# Tuning a nanobody against a Spiroplasma toprim domain protein

The target was a toprim domain-containing protein from Spiroplasma, possibly just one domain of it: MFVCLFCHNDLRDQTKLCVVSNFFDIIKIEATKVFNGVYHVLNGEINVKNGITPDKLTFPALESRMNDKIIKEVIIAVGATFEGEVTAQYLKTFLQSFDIKISRLAQGIPIYWWFFRLLLMR

The starting binder was a nanobody (VHH): QVQLVESGGGPVEAGGSLRLSCAASGRTSSILAVAWFRQAPGKEREFLSVLWVVIGYPSIADSVKGRFTMSRDPAKITVYLQMNGLKPEDTAVYYCAAANRPLGWGYEDASGYDDWGQGTQVTVSS

Predicted complex (target, then binder):
């Protein structure tokens, strides 16, 4: 339920939605003072090892929010961990059906670099 | 729009095994979950399992955990239901279903799925 921080704040750009894993990630992003949109909190990341499948996260509430057609851009700001990458992939798959701009908060490393690092660590 | 075709059903003796297939075609890139349900005569559809497609991980209903497993073909959108230790009470029409929208805690509810196959009959003799 209440995963929409700042949704009633007229000073915020209601067309830009930043998707975060946890409420405390909002504090980090707000500290940069460069984002003026609204947030959606997933309340976790997908983690099959710990039994956290997509049904346990707030994806249905996010879909309801996207169906209002107010959001024009989604910024994916889940973590740069393996769980964060899986969560980002799930988000991209479900969001691709909407007419929106999708971006990932600067993680710095393209996916091929991530894959390449895994090969080197073997 | 996604089309689903089940196969692999048929008669089997108690204690036996069957592997059902669900082949998906059409707009398969948007599929988030594929599930198996079954419907015995005079009963409502019963959830069996869901595969979270992006993750490649299944969630299995407690009633069949340990006997049924779910997997997919890595080369295409075909999912399988492996059924072992079959009992006469497993006799039903088995359906696969796909969701192209996020499922919440109600993922066991048939109403959450957008596209359905025609079903395949499984008959377990004693």
């Amino acid at each position: 339920m209440f995963v929409c921080l700042f949704c009633h704040n007229d000073l915020r750009d209601q067309t830009k939605l930043c998707v975060v894993s946890n409420f405390f990630d909002i504090i980090k992003i707000e500290a940069t003072k460069v984002f003026n949109g609204v947030y959606h909190v997933l309340n976790g990341e997908i983690n099959v090892k710990n039994g956290i499948t997509p049904d346990k996260l707030t994806f249905p509430a996010l879909e309801s929010r996207m169906n209002d057609k107010i959001i024009k851009e989604v910024i994916i700001a889940v973590g740069a961990t393996f769980e964060g990458e899986v969560t980002a992939q799930y988000l991209k798959t479900f969001l691709q059906s909407f007419d929106i701009k999708i971006s990932r908060l600067a993680q710095g490393i393209p996916i091929y670099w991530w894959f390449f690092r895994l090969l080197l660590m073997r | 729009q996604v089309q689903l075709v089940e196969s692999g059903g048929g008669p089997v003796e108690a204690g036996g095994s069957l592997r059902l297939s669900c082949a998906a075609s059409g707009r398969t890139s948007s599929i988030l979950a594929v599930a198996w349900f079954r419907q015995a005569p005079g009963k409502e559809r019963e959830f069996l399992s869901v595969l979270w497609v992006v993750i490649g991980y299944p969630s299995i209903a407690d009633s069949v955990k340990g006997r049924f497993t779910m997997s997919r073909d890595p080369a295409k959108i075909t999912v399988y239901l492996q059924m072992n230790g079959l009992k006469p009470e497993d006799t039903a029409v088995y359906y696969c279903a796909a969701a192209n929208r996020p499922l919440g805690w109600g993922y066991e509810d048939a109403s959450g799925y957008d596209d359905w196959g025609q079903g395949t009959q499984v008959t377990v003799s004693s």

The site combined target helix residues, including Pro54, Asp55, Phe59, Pro60, Glu63, Tyr90 and Phe94, with the loop residues Ile46, Val48 and Thr53. The nanobody reached it with all three binding loops, CDR1, CDR2 and CDR3. Residues are numbered sequentially along each chain, not by an antibody scheme.

Every structure and binding outcome here was predicted by computation, not measured. A script chose the substitutions, and each candidate was built on the running best and compared with it.

## 1. Positions 29 and 103

The first candidate changed serine 29 to asparagine in CDR1 and leucine 103 to phenylalanine in CDR3. Ser29 made a backbone hydrogen bond to target Gln96, while Leu103 grazed target Pro54, Asp55, Pro60 and Tyr90.

By the model, binding was about as likely as before, so the starting design stayed. Asn29 kept the bond, plausibly because backbone interactions depend little on the side chain, and Phe103 only brushed target Pro60.

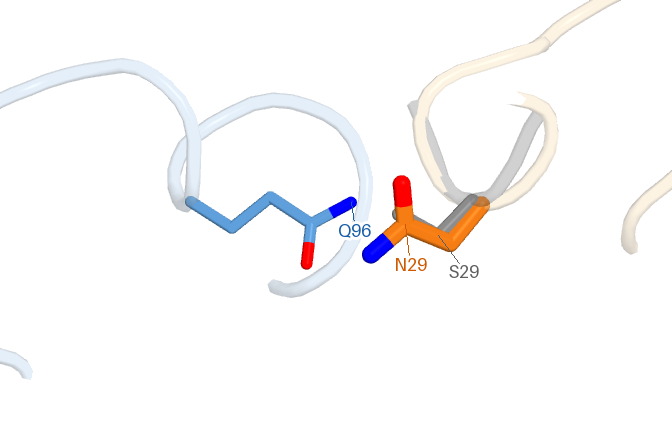
Serine 29 to asparagine beside target Gln96, with the old side chain gray, the new one orange and the target blue. Here and below, any dashes link polar atoms that lie close in one sampled model; only those that persist from model to model count as bonds in the text.

## 2. Position 56

In CDR2, a residue with no stable target contact was substituted: glycine 56 to asparagine.

This candidate was far more likely to bind, by the model, and became the running best. Asn56 made no stable contact either, so contacts did not explain the gain. Replacing a flexible glycine may have steadied the loop.

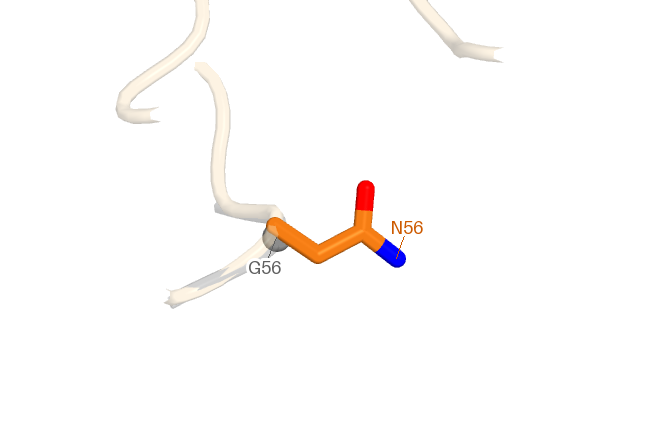
Glycine 56 to asparagine, with no target residue close enough to draw.

## 3. Position 55

Next came isoleucine 55 to phenylalanine, also in CDR2. Ile55 lay against target Ile46, Pro54 and Val86.

Predicted binding became far less likely, and the substitution was dropped. The model could not place the nanobody with confidence. Both side chains are hydrophobic, but the rigid ring may have been too large for this patch.

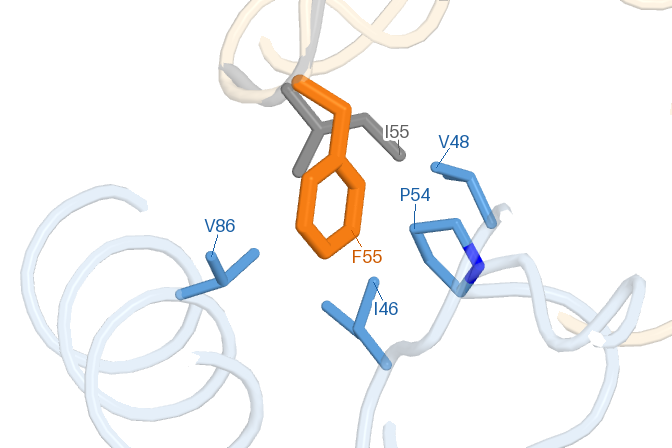
Isoleucine 55 to phenylalanine, overlaid on the earlier pose with target Ile46, Val48, Pro54 and Val86.

## 4. Position 107

This candidate changed tyrosine 107 to glutamine in CDR3, where the tyrosine rested against target Asp55.

The model judged it far less likely to bind, so Tyr107 stayed. Gln107 formed a backbone hydrogen bond to target Asp55, which apparently could not replace the packing of a broad, flat ring.

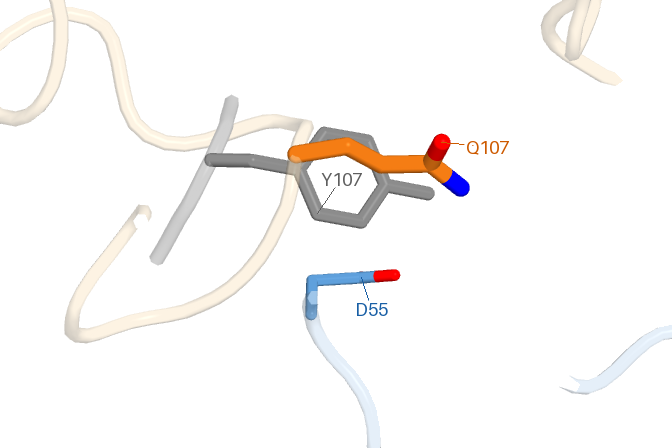
Tyrosine 107 to glutamine beside target Asp55.

## 5. Positions 52 and 104

Tryptophan 52 to lysine in CDR2 was paired with glycine 104 to phenylalanine in CDR3. Trp52 covered target Thr53, Pro54 and Asp55, whereas Gly104 skimmed target Asp55 and Pro60.

The pair was far less likely to bind, by the model, and was discarded. No reliable pose emerged. Losing the tryptophan's surface, crowding position 104, or both could have been responsible.

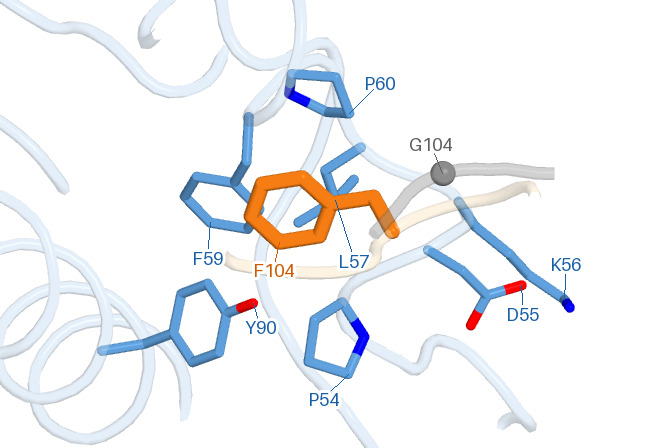
Glycine 104 to phenylalanine, overlaid on the earlier pose near target Pro54, Asp55, Phe59, Pro60 and Tyr90.

## 6. Position 107 again

Here the substitution was tyrosine 107 to tryptophan, enlarging the aromatic side chain that leaned on target Asp55.

Binding was predicted to be far less likely, leaving the running best unchanged. The nanobody's placement was uncertain. Together with the glutamine result, this suggested that tyrosine's particular size or hydroxyl mattered, beyond simply being aromatic.

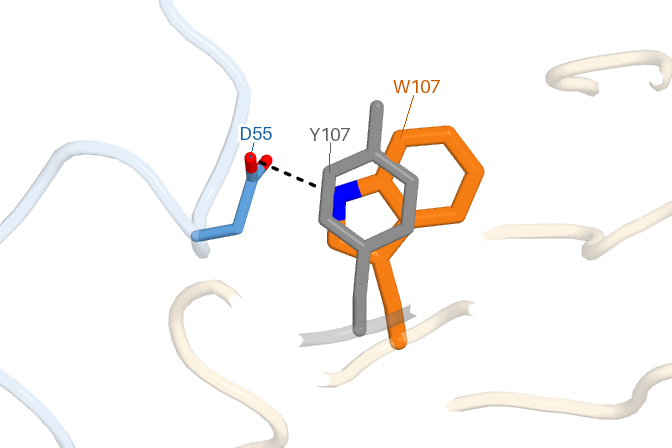
Tyrosine 107 to tryptophan beside target Asp55.

## 7. Positions 32 and 102

Leucine 32 to valine in CDR1 came with proline 102 to valine in CDR3. Leu32 sat against target Tyr90, Thr93 and Phe94, and Pro102 against target Phe59, Pro60, Glu63 and Phe94.

By the model, this candidate was far less likely to bind, and it was set aside. It had no dependable pose. Valine might have lacked leucine's reach or proline's hold on the backbone, but the effects could not be separated.

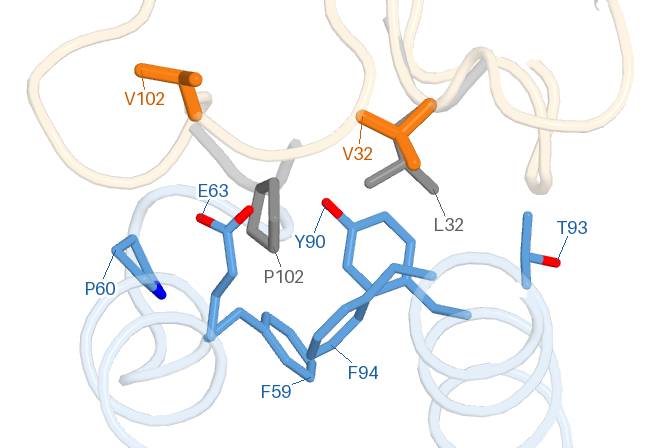
Proline 102 to valine and leucine 32 to valine, overlaid on the earlier pose with target Phe59, Pro60, Glu63, Tyr90, Thr93 and Phe94.

## 8. Positions 29 and 103 again

This candidate combined serine 29 to threonine with leucine 103 to valine. Ser29 had its backbone bond to target Gln96, and Leu103 lightly touched target Pro54, Asp55, Pro60 and Tyr90.

The model found binding less likely, so neither was kept. Thr29 preserved the bond, while Val103 grazed only target Asp55 and Pro60. These small differences explained little. Both new side chains branch close to the backbone, which may have disturbed either loop.

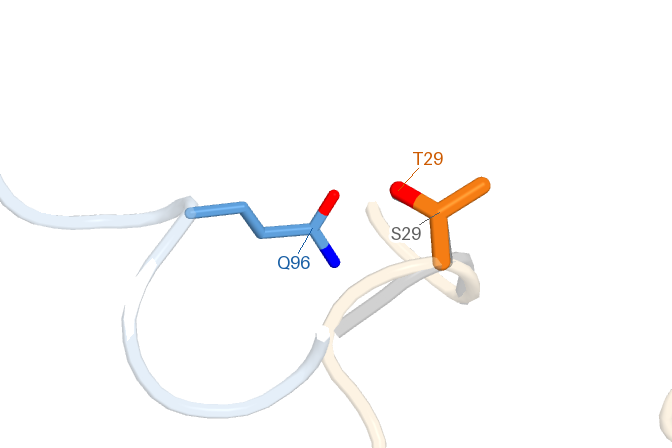
Serine 29 to threonine beside target Gln96.

## 9. Positions 104 and 105

Two CDR3 neighbors changed, glycine 104 to histidine and tryptophan 105 to asparagine. Both had brushed target Asp55, and Gly104 also target Pro60.

The predicted likelihood of binding stayed about level, and the running best stood. His104 packed against target Pro60 and hydrogen-bonded to target Glu63. However, Asn105 had no lasting contact, and binder Ile55 lost its packing against target Pro54. Gains and losses may have canceled.

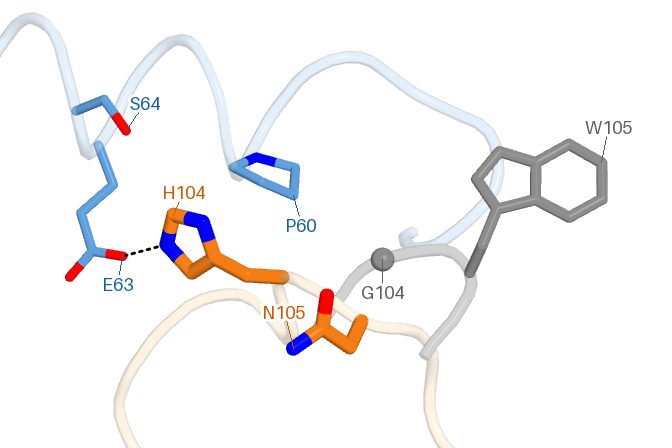
Glycine 104 to histidine and tryptophan 105 to asparagine near target Pro60, Glu63 and Ser64, with the old binder overlaid on the new pose.

## 10. Positions 30 and 55

Serine 30 to glycine in CDR1 accompanied isoleucine 55 to proline. Ser30 just reached target Gln96, while Ile55 pressed on target Ile46, Pro54 and Val86.

The result was more likely to bind, by the model, and both substitutions entered the running best. Gly30 skimmed target Thr93 and Gln96, and Pro55 settled against target Ile46, Val48 and Pro54, although binder Val54 lost its packing against target Thr93. Proline's compact ring may have suited the hydrophobic patch while stiffening CDR2, but neither substitution was tested alone.

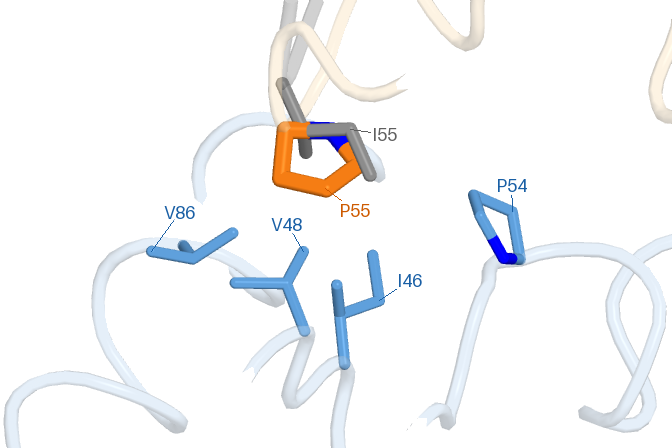
Isoleucine 55 to proline among target Ile46, Val48, Pro54 and Val86.

## 11. Position 109

Aspartate 109 to arginine reversed the charge of a CDR3 residue that had no consistent target contact.

The model saw essentially no change in the chance of binding, and the candidate was not adopted. Arg109 also stayed clear of the target, probably leaving its charge little to act on.

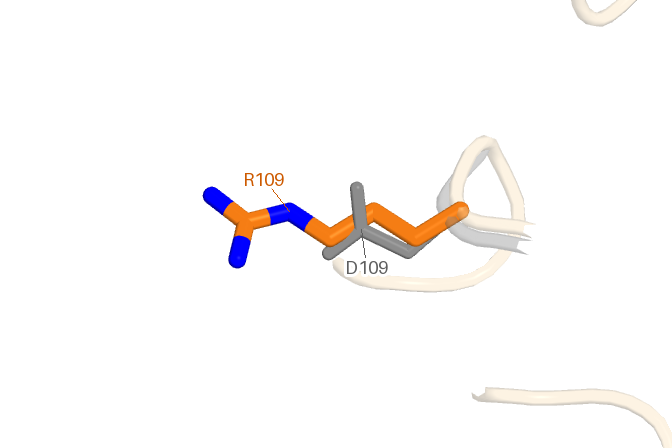
Aspartate 109 to arginine, with no target residue near enough to show.

## 12. Positions 34 and 112

This candidate carried valine 34 to isoleucine in CDR1 and glycine 112 to glutamate in CDR3. Neither old residue steadily engaged the target.

It was about equally likely to bind, by the model, so the running best remained. The new residues made no stable contacts either, suggesting some tolerance away from the interface.

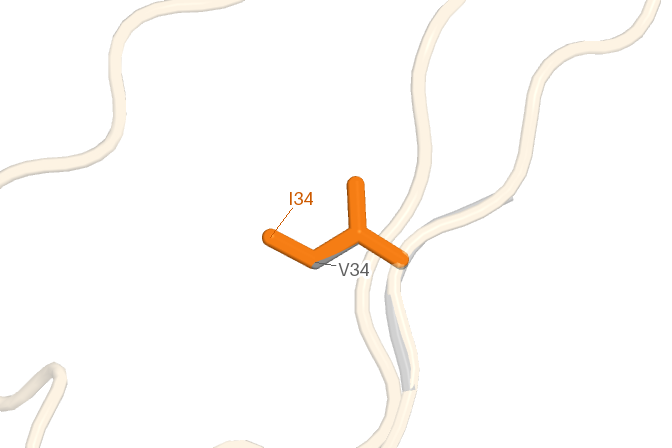
Valine 34 to isoleucine, with no target residue close enough to draw.

## 13. Positions 52 and 55

CDR2 received tryptophan 52 to tyrosine and proline 55 to tyrosine. Trp52 lay across target Thr53, Pro54 and Asp55, and Pro55 met target Ile46, Val48 and Pro54.

Modeled binding was far less likely, and both were rejected. No trustworthy pose was found. A large ring at position 55 may again have fitted poorly, though shrinking the side chain at 52 could also have contributed.

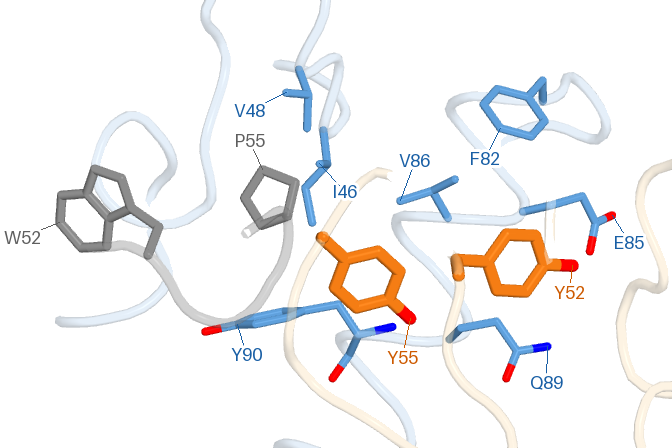
Proline 55 to tyrosine and tryptophan 52 to tyrosine, with target residues including Ile46, Val48, Val86 and Tyr90.

## 14. Position 32

Leucine 32 to lysine altered the CDR1 residue nestled against target Tyr90, Thr93 and Phe94.

The model rated this candidate far less likely to bind, and Leu32 was retained. The complex could not be confidently arranged. A charged amine was probably costly to bury against this largely aromatic surface.

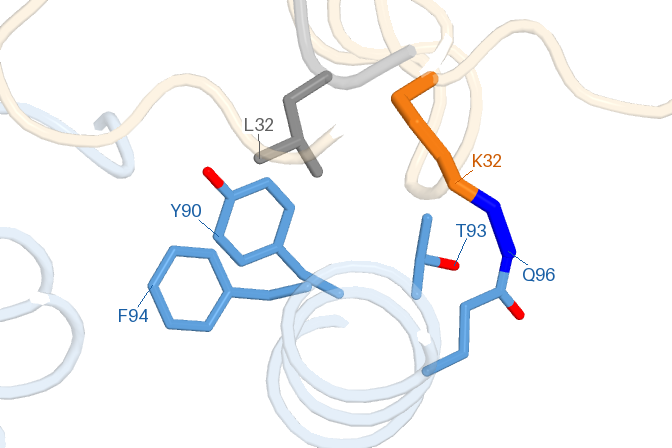
Leucine 32 to lysine near target Tyr90, Thr93, Phe94 and Gln96.

## 15. Positions 105 and 109

Tryptophan 105 to proline was combined with aspartate 109 to arginine. Trp105 grazed target Asp55, and Asp109 had no stable partner on the target.

Binding became more likely, by the model, and this candidate took over as the running best. Pro105 still only grazed target Asp55 and Arg109 made no steady contact, so contacts offered no explanation. Since Arg109 alone had changed little, the proline probably drove the gain, perhaps by shaping CDR3, though a joint effect remained possible.

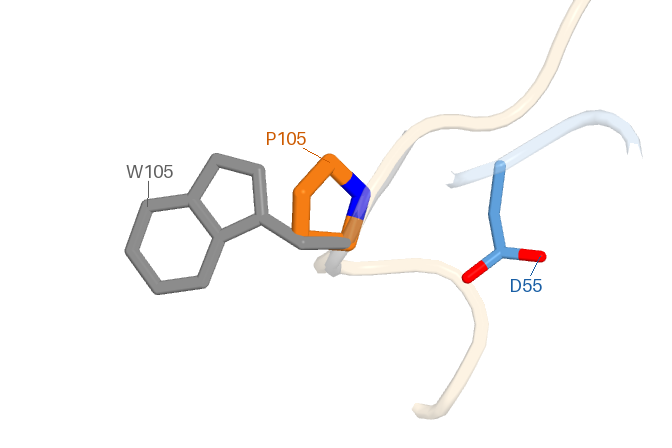
Tryptophan 105 to proline beside target Asp55.

## 16. Positions 54 and 107

Valine 54 to tyrosine in CDR2 came with tyrosine 107 to methionine. Val54 contacted target Val86, Gln89 and Tyr90, while Tyr107 rested on target Asp55.

This pair left the nanobody less likely to bind, by the model, and was not kept. Tyr54 packed against target Gln89, Tyr90 and Thr93, hydrogen-bonding to the threonine, and Met107 still met target Asp55. But position 54 no longer packed against target Val86, nor binder Pro55 against target Pro54. Those losses, or the missing ring at 107, may have outweighed the new bond.

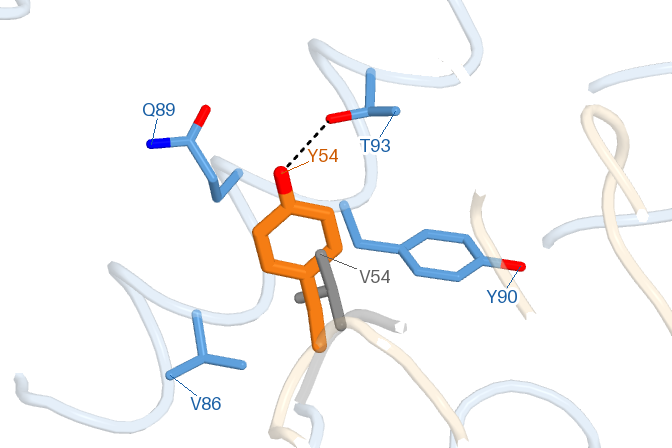
Valine 54 to tyrosine among target Val86, Gln89, Tyr90 and Thr93.

## The resulting design

Candidate 15 was the overall best, with a confidently predicted interface, and was far more likely to bind than the start, by the model. It carried serine 30 to glycine, isoleucine 55 to proline, glycine 56 to asparagine, tryptophan 105 to proline and aspartate 109 to arginine.

Its sequence was: QVQLVESGGGPVEAGGSLRLSCAASGRTSGILAVAWFRQAPGKEREFLSVLWVVPNYPSIADSVKGRFTMSRDPAKITVYLQMNGLKPEDTAVYYCAAANRPLGPGYERASGYDDWGQGTQVTVSS

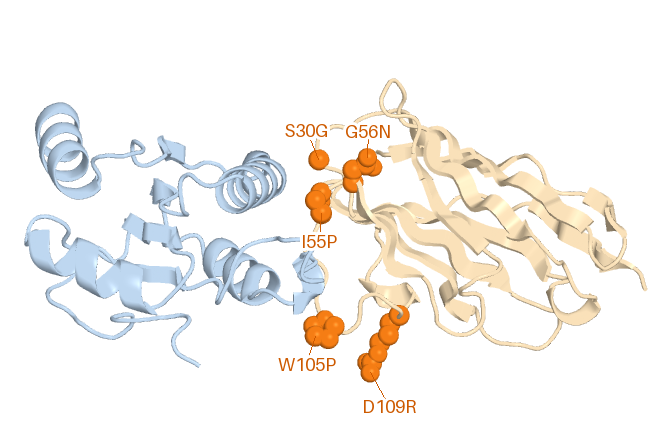
The whole final complex, with the target pale blue, the binder pale orange and side chains that differ from the start as orange spheres.

## What this target wants from a binder

The predictions favored closely fitted, largely hydrophobic packing: binder Leu32 on target Tyr90, Thr93 and Phe94, binder Trp52 across target Thr53 to Asp55, and binder Pro102 against target Phe59, Pro60, Glu63 and Phe94. Compact nonpolar residues at binder positions 54 and 55 suited the target surface around Val86, Ile46 and Val48, and tyrosine was the preferred residue at 107, against target Asp55. The evidence for positions 52, 54 and 102 came only from paired substitutions.

Around these, binder Ser29 made a backbone hydrogen bond to target Gln96. Binder Tyr57 lay against target Val48 and Thr53, and binder Arg101 formed a salt bridge with target Glu63, though neither was varied. The model also favored Asn56 and probably Pro105, which had little or no target contact and may have acted through loop shape.

The predictions argued against lysine at binder position 32, large aromatic rings at 55, replacing Tyr107, and giving up established packing for a new hydrogen bond.